User: The target is a TniQ family protein from an unclassified Leptolyngbya, and the binder is an 86-residue minibinder. Every structure and binding outcome discussed here is computed, not measured in a laboratory.
Target sequence: MAGYLYRLRLQNAVSAPSSLSESLGLGIALNRWEKFRFNPFPTEEELALLSEFCGETVERLLESLPPEHERKRFMIDTLRLCAACCVEAPYHRLKWQFNSVEGCDRYKIRLLSRCPGCKKKFAIVSKLWTQGECSCGMLLTRMVKYQAKY
Starting binder, our first reference: HDKDKKKKKKAKEIIKKLKKLIKKASDIERRIYEKILELMEELEKDPNDERYAKQAFLIFQILAFFSLDNEEANRLFFLFLQFINQ

Backbone model:
Amino acid sequence: MAGYLYRLRLQNAVSAPSSLSESLGLGIALNRWEKFRFNPFPTEEELALLSEFCGETVERLLESLPPEHERKRFMIDTLRLCAACCVEAPYHRLKWQFNSVEGCDRYKIRLLSRCPGCKKKFAIVSKLWTQGECSCGMLLTRMVKYQAKY
Amino acid sequence: HDKDKKKKKKAKEIIKKLKKLIKKASDIERRIYEKILELMEELEKDPNDERYAKQAFLIFQILAFFSLDNEEANRLFFLFLQFINQ
């Protein structure tokens, strides 16, 4: 699994090897399919799409996938974010979903998994991303104060 | 109805960004973006087509995981996650 996707990445220039060298721990995580948490992973139709795109057989792709029961271990299902980063640019960064990532590497502060004001989990569709505030009125700028250093 | 209009608007936003990226992309990167564009154009027409949405999700996820430090890939994946969660 990871070997094929790693080869695809190198051969197809989707991402240069520099991603692996800059994010050593994350680079190792990217070489293992166990880090993919948006299951179900993949249906027969999705495998056929990958097969067409990559030129590999479906059987070869199936050998590259982790067992389904292990896929959840490497990504956190609860949306996590760095409020400081979101103040600068309000979009979710996928690396925040890896359980191996304790915090924001830009500001060296821990990620939030819930709004500090109302304790609700963050949603991918919300005015947090368009207006900088939780539905309860808590501002992203104020949330930064709740991110502990690590 | 109202959800469909919001999904179509998000799909149009994704399509617009993809077209800009395709103009700048290398041959291999362009092929990936062009495949995503094909799927998003179908999803603009029928935003609730689960088959195309799952295919686009898989390709977006691969792009994002192999390009974690690439701001454009992350922004596209974020927009797509918003699309499927409308």
């Amino acid at each position: 699994m990871a070997g094929y996707l790693y080869r695809l990445r190198l051969q197809n220039a989707v991402s240069a090897p520099s991603s692996l060298s800059e994010s050593l721990g994350l680079g190792i995580a990217l070489n293992r399919w166990e880090k993919f948490r948006f299951n179900p992973f993949p249906t027969e139709e999705e495998l056929a799409l990958l097969s067409e795109f990559c030129g590999e057989t479906v059987e070869r792709l199936l050998e590259s996938l982790p067992p389904e029961h292990e896929r959840k271990r490497f990504m956190i299902d609860t949306l996590r974010l760095c409020a400081a980063c979101c103040v600068e640019a309000p979009y979710h960064r996928l690396k925040w979903q890896f359980n191996s990532v304790e915090g924001c590497d830009r500001y060296k502060i821990r990620l939030l998994s819930r709004c500090p004001g109302c304790k609700k989990k963050f949603a991918i569709v919300s005015k947090l991303w368009t207006q900088g505030e939780c539905s309860c009125g808590m501002l992203l700028t104020r949330m930064v104060k709740y991110q502990a250093k690590y | 109805h109202d959800k469909d209009k919001k999904k179509k608007k998000k799909a149009k936003e994704i399509i617009k960004k993809l077209k800009k990226l395709i103009k700048k992309a290398s041959d291999i990167e362009r092929r990936i973006y062009e495949k995503i564009l094909e799927l998003m154009e179908e999803l603009e027409k029928d935003p609730n087509d689960e088959r195309y949405a799952k295919q686009a999700f898989l390709i977006f996820q691969i792009l994002a995981f192999f390009s974690l430090d690439n701001e454009e890939a992350n922004r596209l994946f974020f927009l797509f996650l918003q699309f499927i969660n409308q």
Let's begin with Gln82Met, on the binder's helix 4. Would this variant be a stronger or a weaker candidate for binding the target?

Expert: In the reference, the Gln82 side chain hydrogen-bonds to the backbone of the target's Ile124 and also touches Ile124 and Val125. The mutation is predicted to make a weaker candidate, so the reference stays. Met82 still rests against Ile124, but its side chain cannot replace that hydrogen bond, which is a likely reason for the loss. The pose also shifts, and the binder's Leu81 and Asn85 both lose their contact with Ile124.

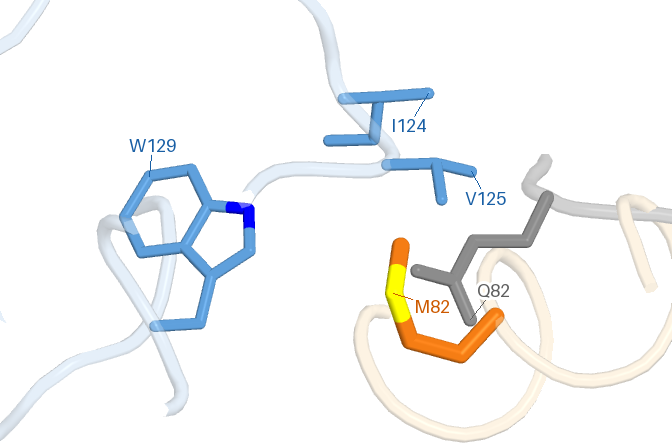
Gln82Met, with the old side chain in gray, the new one in orange and the target's Ile124, Val125 and Trp129 in blue. Throughout, dashed lines are the polar contacts of just the one model drawn; the text follows the consensus of the predictions, so the two can differ.

User: Now Arg51Lys, on helix 3 of the binder. Should I expect it to leave binding intact, or change it?

Expert: Arg51 has no steady contact with the target to begin with. Binding is predicted to stay about the same, and the reference is unchanged. Lys51 finds no steady partner either. The swap keeps the positive charge at a position that seems to contribute little, so a flat result is unsurprising.

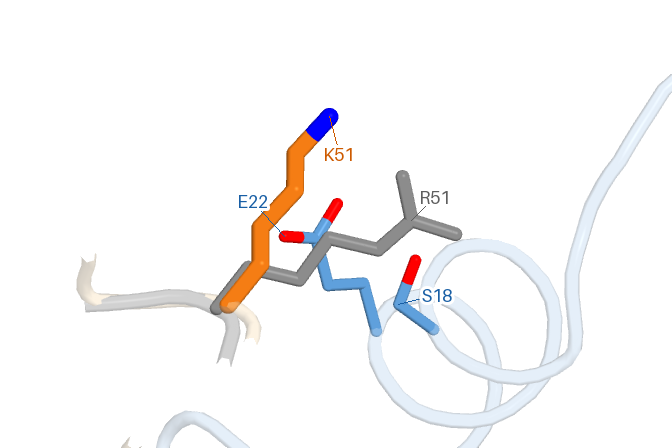
Arg51Lys, with the old binder laid onto the new pose, near the target's Ser18 and Glu22.

User: Next is Phe78Met, on helix 4. Does it weaken or strengthen binding to the target?

Expert: Phe78 sits among the target's Tyr91, His92, Ile124 and Trp129. The mutation is predicted to weaken binding severely, and the reference stays. The model no longer places the binder with any confidence, so Met78 has no contacts worth reading. Met is greasy too, but it lacks the flat aromatic ring that probably suits these neighbors, three of which are aromatic themselves.

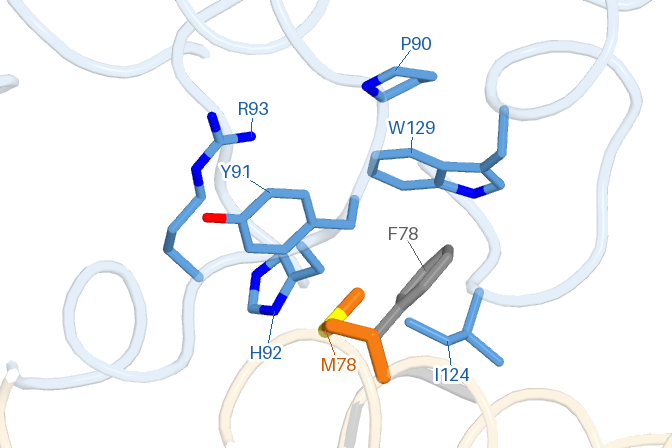
Phe78Met, with the variant laid onto the earlier design's pose, near the target's Tyr91, His92, Ile124 and Trp129.

User: What about Leu58Ile, on helix 3? Is that design a downgrade from the reference?

Expert: Leu58 touches the target's Glu46 and Leu50. The prediction is essentially a lateral move, so the reference stays. Ile58 keeps Glu46, gives up Leu50, and picks up Leu26 and Ala29. The two side chains are similar in size and equally greasy, and one set of contacts appears to substitute for the other.

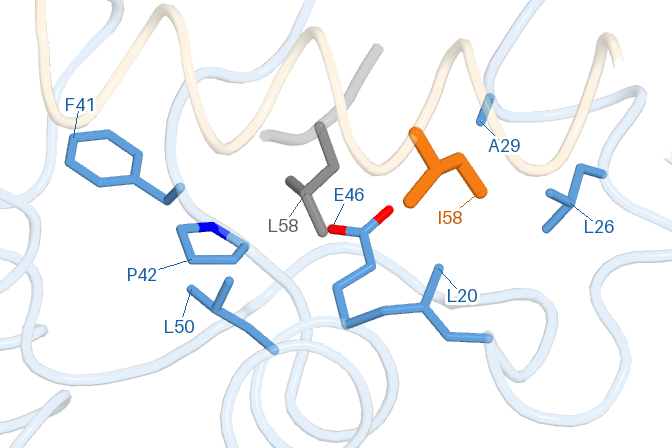
Leu58Ile, near the target's Leu26, Ala29, Glu46 and Leu50.

User: Back to position 51, this time with Arg51Tyr. Better binder, worse binder, or equivalent?

Expert: Arg51 is still without a steady target contact in the reference. The variant is predicted to be equivalent, and the reference stays. Tyr51 does gain a contact, with the target's Glu22, yet that brings no visible benefit. Together with the Lys result, this suggests that the position has little influence.

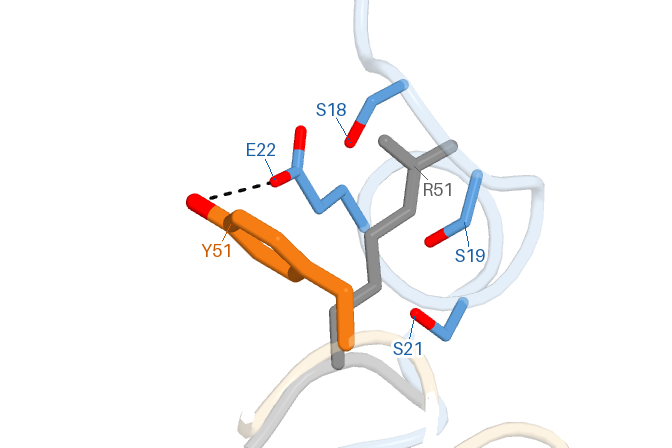
Arg51Tyr, with the old binder laid onto the new pose, near the target's Ser21 and Glu22.

User: Then Phe66Met, also on helix 3. For binding to the target, is it an upgrade or a downgrade?

Expert: Phe66 lies against the target's Arg9. The mutation is predicted to be an upgrade, so Met66 is carried forward in the new reference. Met66 turns up beside the target's Ser64 instead, and the binder's Phe65 gains a contact with Phe41. Perhaps the slimmer, more flexible side chain is easier to accommodate here, but these modest contact changes don't settle the matter.

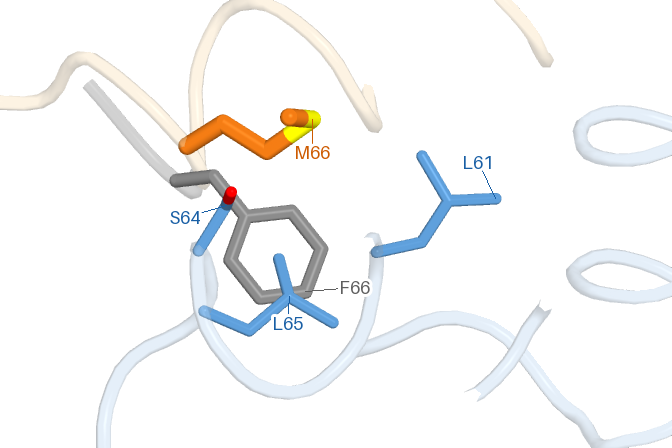
Phe66Met, with the old binder laid onto the new pose, near the target's Leu61, Ser64 and Leu65.

User: On that reference comes Asn74Gln, on helix 4. Would it be a stronger or a weaker candidate?

Expert: Asn74 touches the target's Tyr91, and its side chain hydrogen-bonds to the backbone of Leu94. The Gln74 design is predicted to be stronger, and it becomes the reference. Gln74 keeps both interactions. Elsewhere, the binder's Leu68 gains the target's Lys95 while Gln82 loses Val125. The two residues share the same chemistry, and the contacts don't really explain the gain.

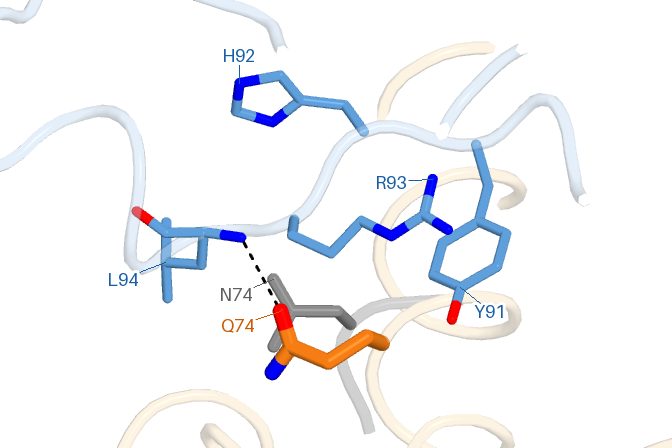
Asn74Gln, near the target's Tyr91, His92, Arg93 and Leu94.

User: Now three mutations at once, Glu50Asp/Gln55Glu/Asp69Val. Do they leave binding intact, or change it?

Expert: On helix 3, Glu50 touches the target's Leu30, while Gln55 touches Leu20 and Ser21 and hydrogen-bonds to Ser21. In the loop before helix 4, Asp69 forms a salt bridge with Lys95. The prediction is a large change for the worse, and the reference stays. Asp50 only grazes Glu22, Glu55 has no steady contact, and Val69 meets Pro66 but cannot pair with Lys95. Losing the salt bridge and the Ser21 hydrogen bond may both hurt, though nothing here separates the three mutations.

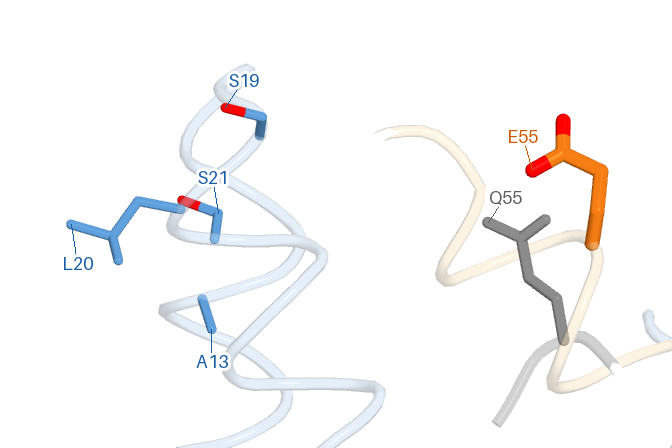
The Gln55Glu part of the triple mutation, near the target's Leu20 and Ser21.

User: Another triple: Asn48Val/Lys54His/Phe78Ile. Does it weaken or strengthen binding?

Expert: Asn48, in a loop, has no steady contact. Lys54, on helix 3, touches the target's Leu30 and Trp33, and Phe78 holds its place among Tyr91, His92, Ile124 and Trp129. Binding is predicted to weaken drastically, so the reference stays. The modelled interface can't be trusted, which leaves no new contacts to describe. Losing the ring at position 78 is a plausible contributor, given how badly Phe78Met does alone, but the shares of the other two are unknown.

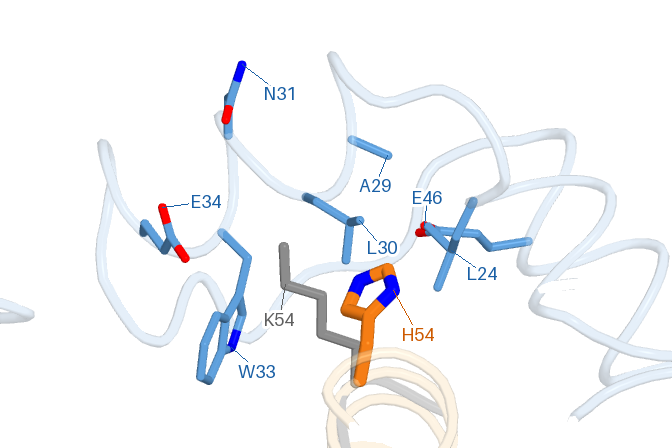
The Lys54His part of the triple mutation, with the variant laid onto the earlier design's pose, near the target's Leu30 and Trp33.

User: Gln61Phe, on helix 3, is next. Should that design be considered a downgrade from the reference?

Expert: Gln61 touches the target's Pro40 and hydrogen-bonds to its backbone. The mutation is predicted to be a sideways move, and the reference stays. Phe61 reaches Trp33, Pro40, Met75 and Leu94, a wider greasy contact. Against that, the hydrogen bond is gone, and the binder's Leu68 and Phe77 lose Lys95 and Leu94 respectively. Those gains and losses may roughly cancel.

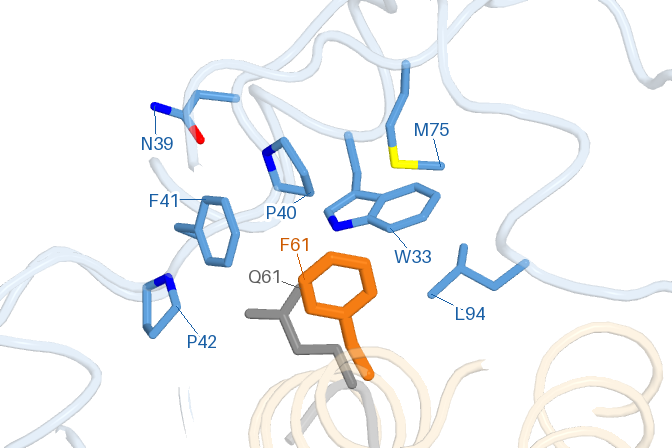
Gln61Phe, near the target's Trp33, Pro40, Met75 and Leu94.

User: Leu58Ile comes around again, now on the updated reference. Better, worse, or equivalent?

Expert: Here Leu58 touches the target's Pro42, Glu46 and Leu50. The design is again predicted to be equivalent, so the reference stays. Ile58 keeps only Glu46, while the binder's Met66 gains Leu65. As before, exchanging two similar greasy side chains seems to be tolerated.

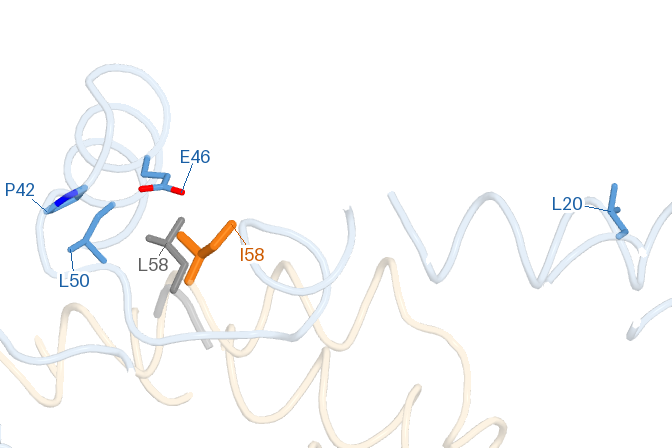
Leu58Ile on the updated reference, near the target's Pro42, Glu46 and Leu50.

User: And Met66Phe, which restores the starting residue at that position. Upgrade or downgrade?

Expert: Met66 makes only a light contact with the target's Ser64. The prediction is a downgrade, and Met66 stays in the reference. Phe66 finds no steady target contact, and the binder's Phe77 loses Leu94. This agrees with the earlier exchange in the other direction: the bulkier aromatic ring seems to fit less well here.

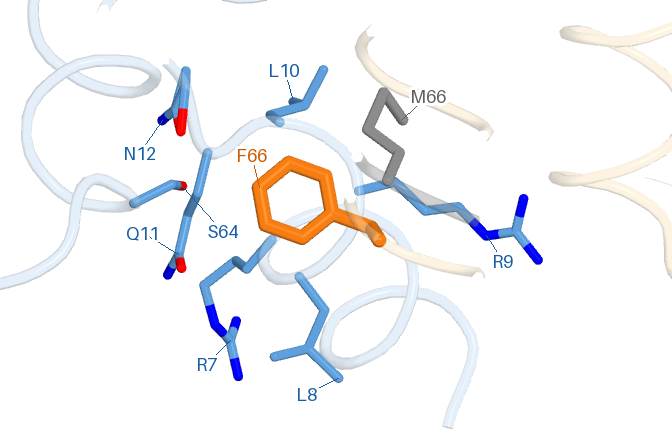
Met66Phe, near the target's Arg9 and Ser64.

User: Consider Gln55Tyr/Phe78Asn/Gln82Asn together. Is this a stronger or a weaker candidate?

Expert: Gln55 touches the target's Leu20 and Ser21, with a hydrogen bond to Ser21. Phe78 packs among Tyr91, His92, Ile124 and Trp129, and Gln82 touches Ile124 and hydrogen-bonds to its backbone. The design is predicted to be far weaker, and the reference stays. Tyr55 just brushes Leu49, and Asn82 just brushes Val125. Asn78 hydrogen-bonds to the backbone of His92 but loses the other three neighbors. A small polar group probably can't replace the ring, though the blame can't be divided among the three.

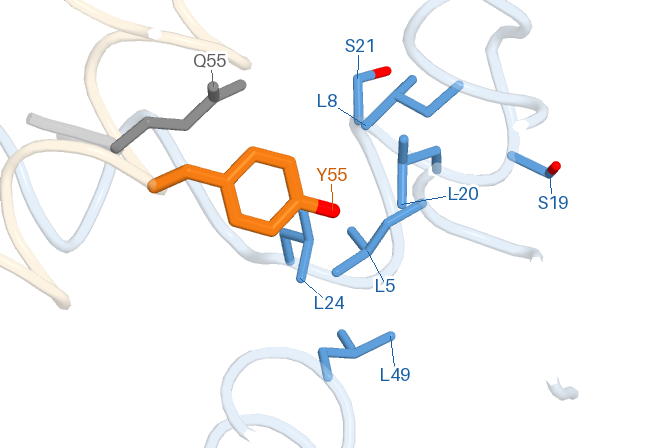
The Gln55Tyr part of the triple mutation, near the target's Leu20, Ser21 and Leu49.

User: Gln74Met, on helix 4: does it leave binding intact, or change it?

Expert: Gln74 touches the target's Tyr91 and hydrogen-bonds to the backbone of Leu94. Binding is predicted to change for the worse, and the reference stays. Met74 still touches Tyr91, but the hydrogen bond disappears, as it must with a side chain that can't form it. That is the likeliest reason. The binder's Leu68 also loses Lys95.

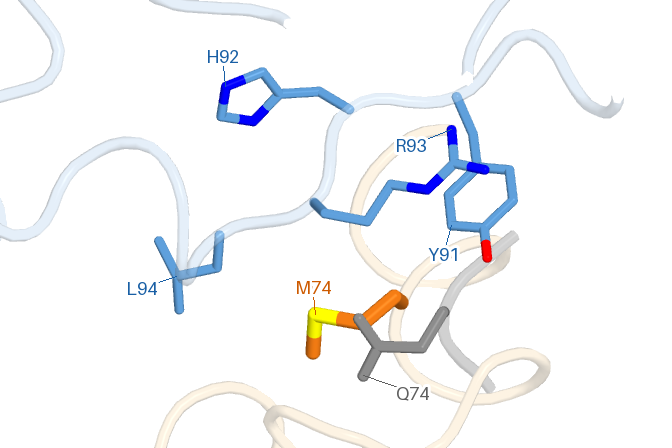
Gln74Met, near the target's Tyr91 and Leu94.

User: In the loop before helix 4, take Leu68Arg. Does it weaken or strengthen binding?

Expert: Leu68 touches the target's Leu94 and Lys95. The mutation is predicted to weaken binding, so the reference stays. Arg68 has no steady contact, and the binder's Phe77 loses Leu94. Trading a greasy side chain for a positive charge close to the target's own Lys95 is a reasonable explanation.

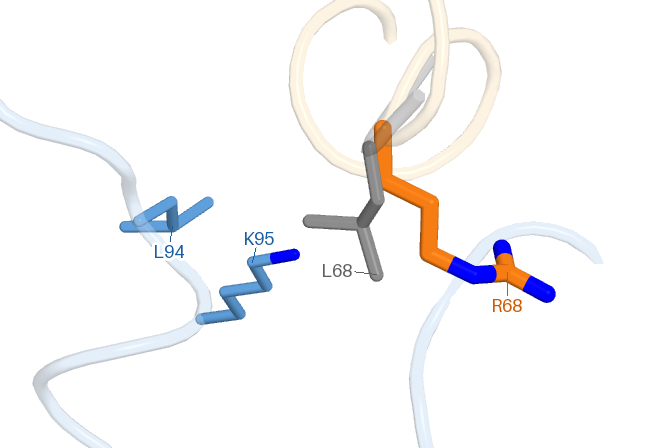
Leu68Arg, near the target's Leu94 and Lys95.

User: How about Ile84Val, toward the end of helix 4? Is it a downgrade?

Expert: Ile84 touches the target's Trp33. This one is predicted to be essentially lateral, and the reference stays. Val84 barely reaches Leu30, while the binder's Arg31 gains Cys54. Val is only slightly smaller and just as greasy, so a small effect makes sense.

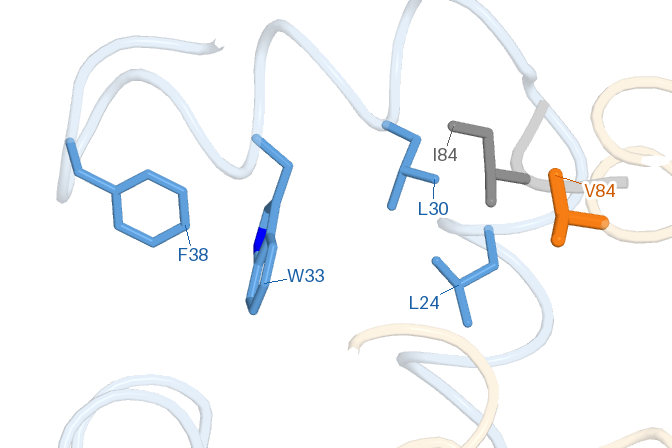
Ile84Val, near the target's Leu30 and Trp33.

User: Now Gln61Phe/Phe65Leu/Arg75His, all together. Better, worse, or equivalent?

Expert: On helix 3, Gln61 touches the target's Pro40 and hydrogen-bonds to its backbone, and Phe65 touches Pro40, Phe41, Pro66, Phe74, Leu94 and Phe98. On helix 4, Arg75 touches Tyr91. The combination is predicted to be a better binder, and all three mutations enter the new reference. Phe61 now meets Met1, Trp33, Pro40 and Leu94; Leu65 keeps Pro40, Phe41 and Leu94; His75 keeps Tyr91. The binder's Phe57 also gains Tyr4 and Leu5. Gln61Phe alone comes out flat, so the gain may depend on the smaller Leu65 beside it, on His75, or on the combination. These designs can't say which.

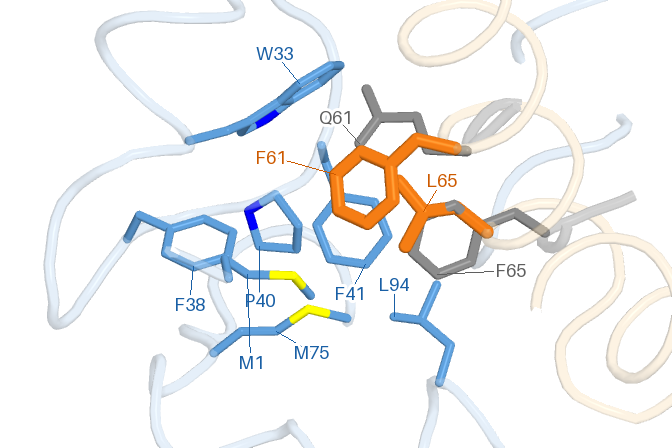
Gln61Phe and Phe65Leu from the triple mutation, near the target's Met1, Trp33, Pro40, Phe41 and Leu94.

User: On this reference, Gln74Leu. Upgrade or downgrade?

Expert: Gln74 now relies on its hydrogen bond to the backbone of the target's Leu94, having lost Tyr91 in the last step. The prediction is a steep downgrade, and the reference stays. The model gives no dependable placement for Leu74. Like Met, Leu can't make that hydrogen bond, which probably matters.

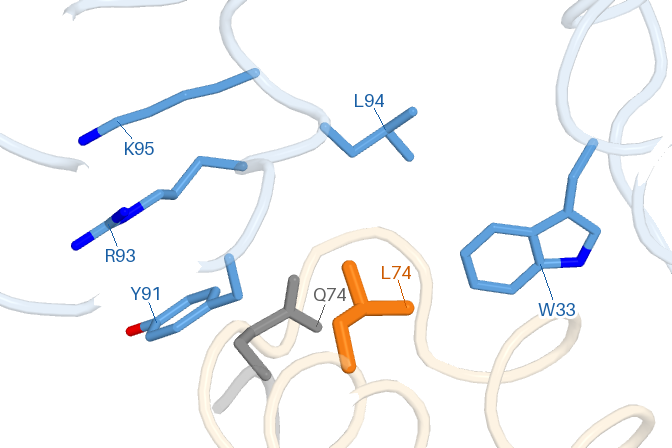
Gln74Leu, near the target's Tyr91, Leu94 and Lys95.

User: That was the last one. Which design comes out on top?

Expert: The one carrying Gln61Phe/Phe65Leu/Phe66Met/Asn74Gln/Arg75His relative to the start. It is predicted to bind far better than the starting design, with a confidently modelled interface.
Final binder: HDKDKKKKKKAKEIIKKLKKLIKKASDIERRIYEKILELMEELEKDPNDERYAKQAFLIFFILALMSLDNEEAQHLFFLFLQFINQ

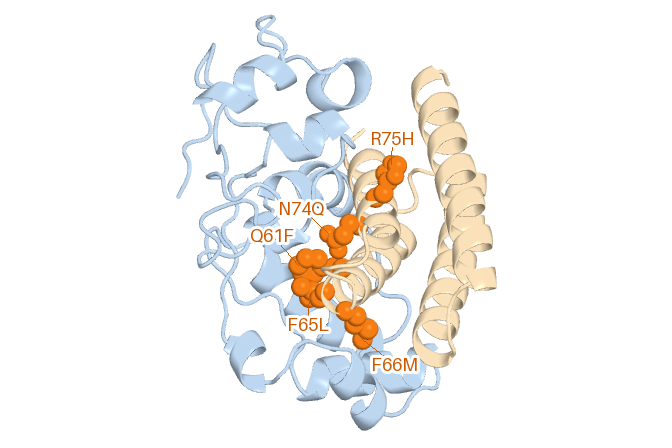
The whole final complex, with the target in pale blue, the binder in pale orange and the side chains that differ from the start as orange spheres.

User: So what does this target want from a binder?

Expert: The predictions favor a largely greasy surface on helices 3 and 4, secured by a few well-placed polar side chains.

Position 78 should stay Phe, against the target's Tyr91, His92, Ile124 and Trp129. Met alone is predicted to be very costly, and the designs with Ile or Asn there also fall far, though alongside other mutations.

Positions 74 and 82 need side chains that can hydrogen-bond to the target's backbone, at Leu94 and Ile124 respectively. At 74, Gln is favored over Asn, and both Met and Leu should be avoided. At 82, Gln is favored over Met; Asn appears only in a failing group, so its own effect is unclear.

Position 68 calls for a greasy Leu beside Leu94 and Lys95, not a positive charge. Next to it, Asp69 pairs with Lys95 and is sensible to keep, although its loss is seen only together with changes at 50 and 55.

Position 66 favors Met over Phe, whichever way the exchange is made. Phe61, Leu65 and His75 are best treated as a set, since only Phe61 is tried alone, and alone it is neutral.

Positions 51, 58 and 84 tolerate the substitutions tried, so they offer room for other goals. Position 51 also shows that a new contact doesn't guarantee a better prediction. What matters more here is keeping the ring at 78 and the hydrogen-bonding side chains at 74 and 82.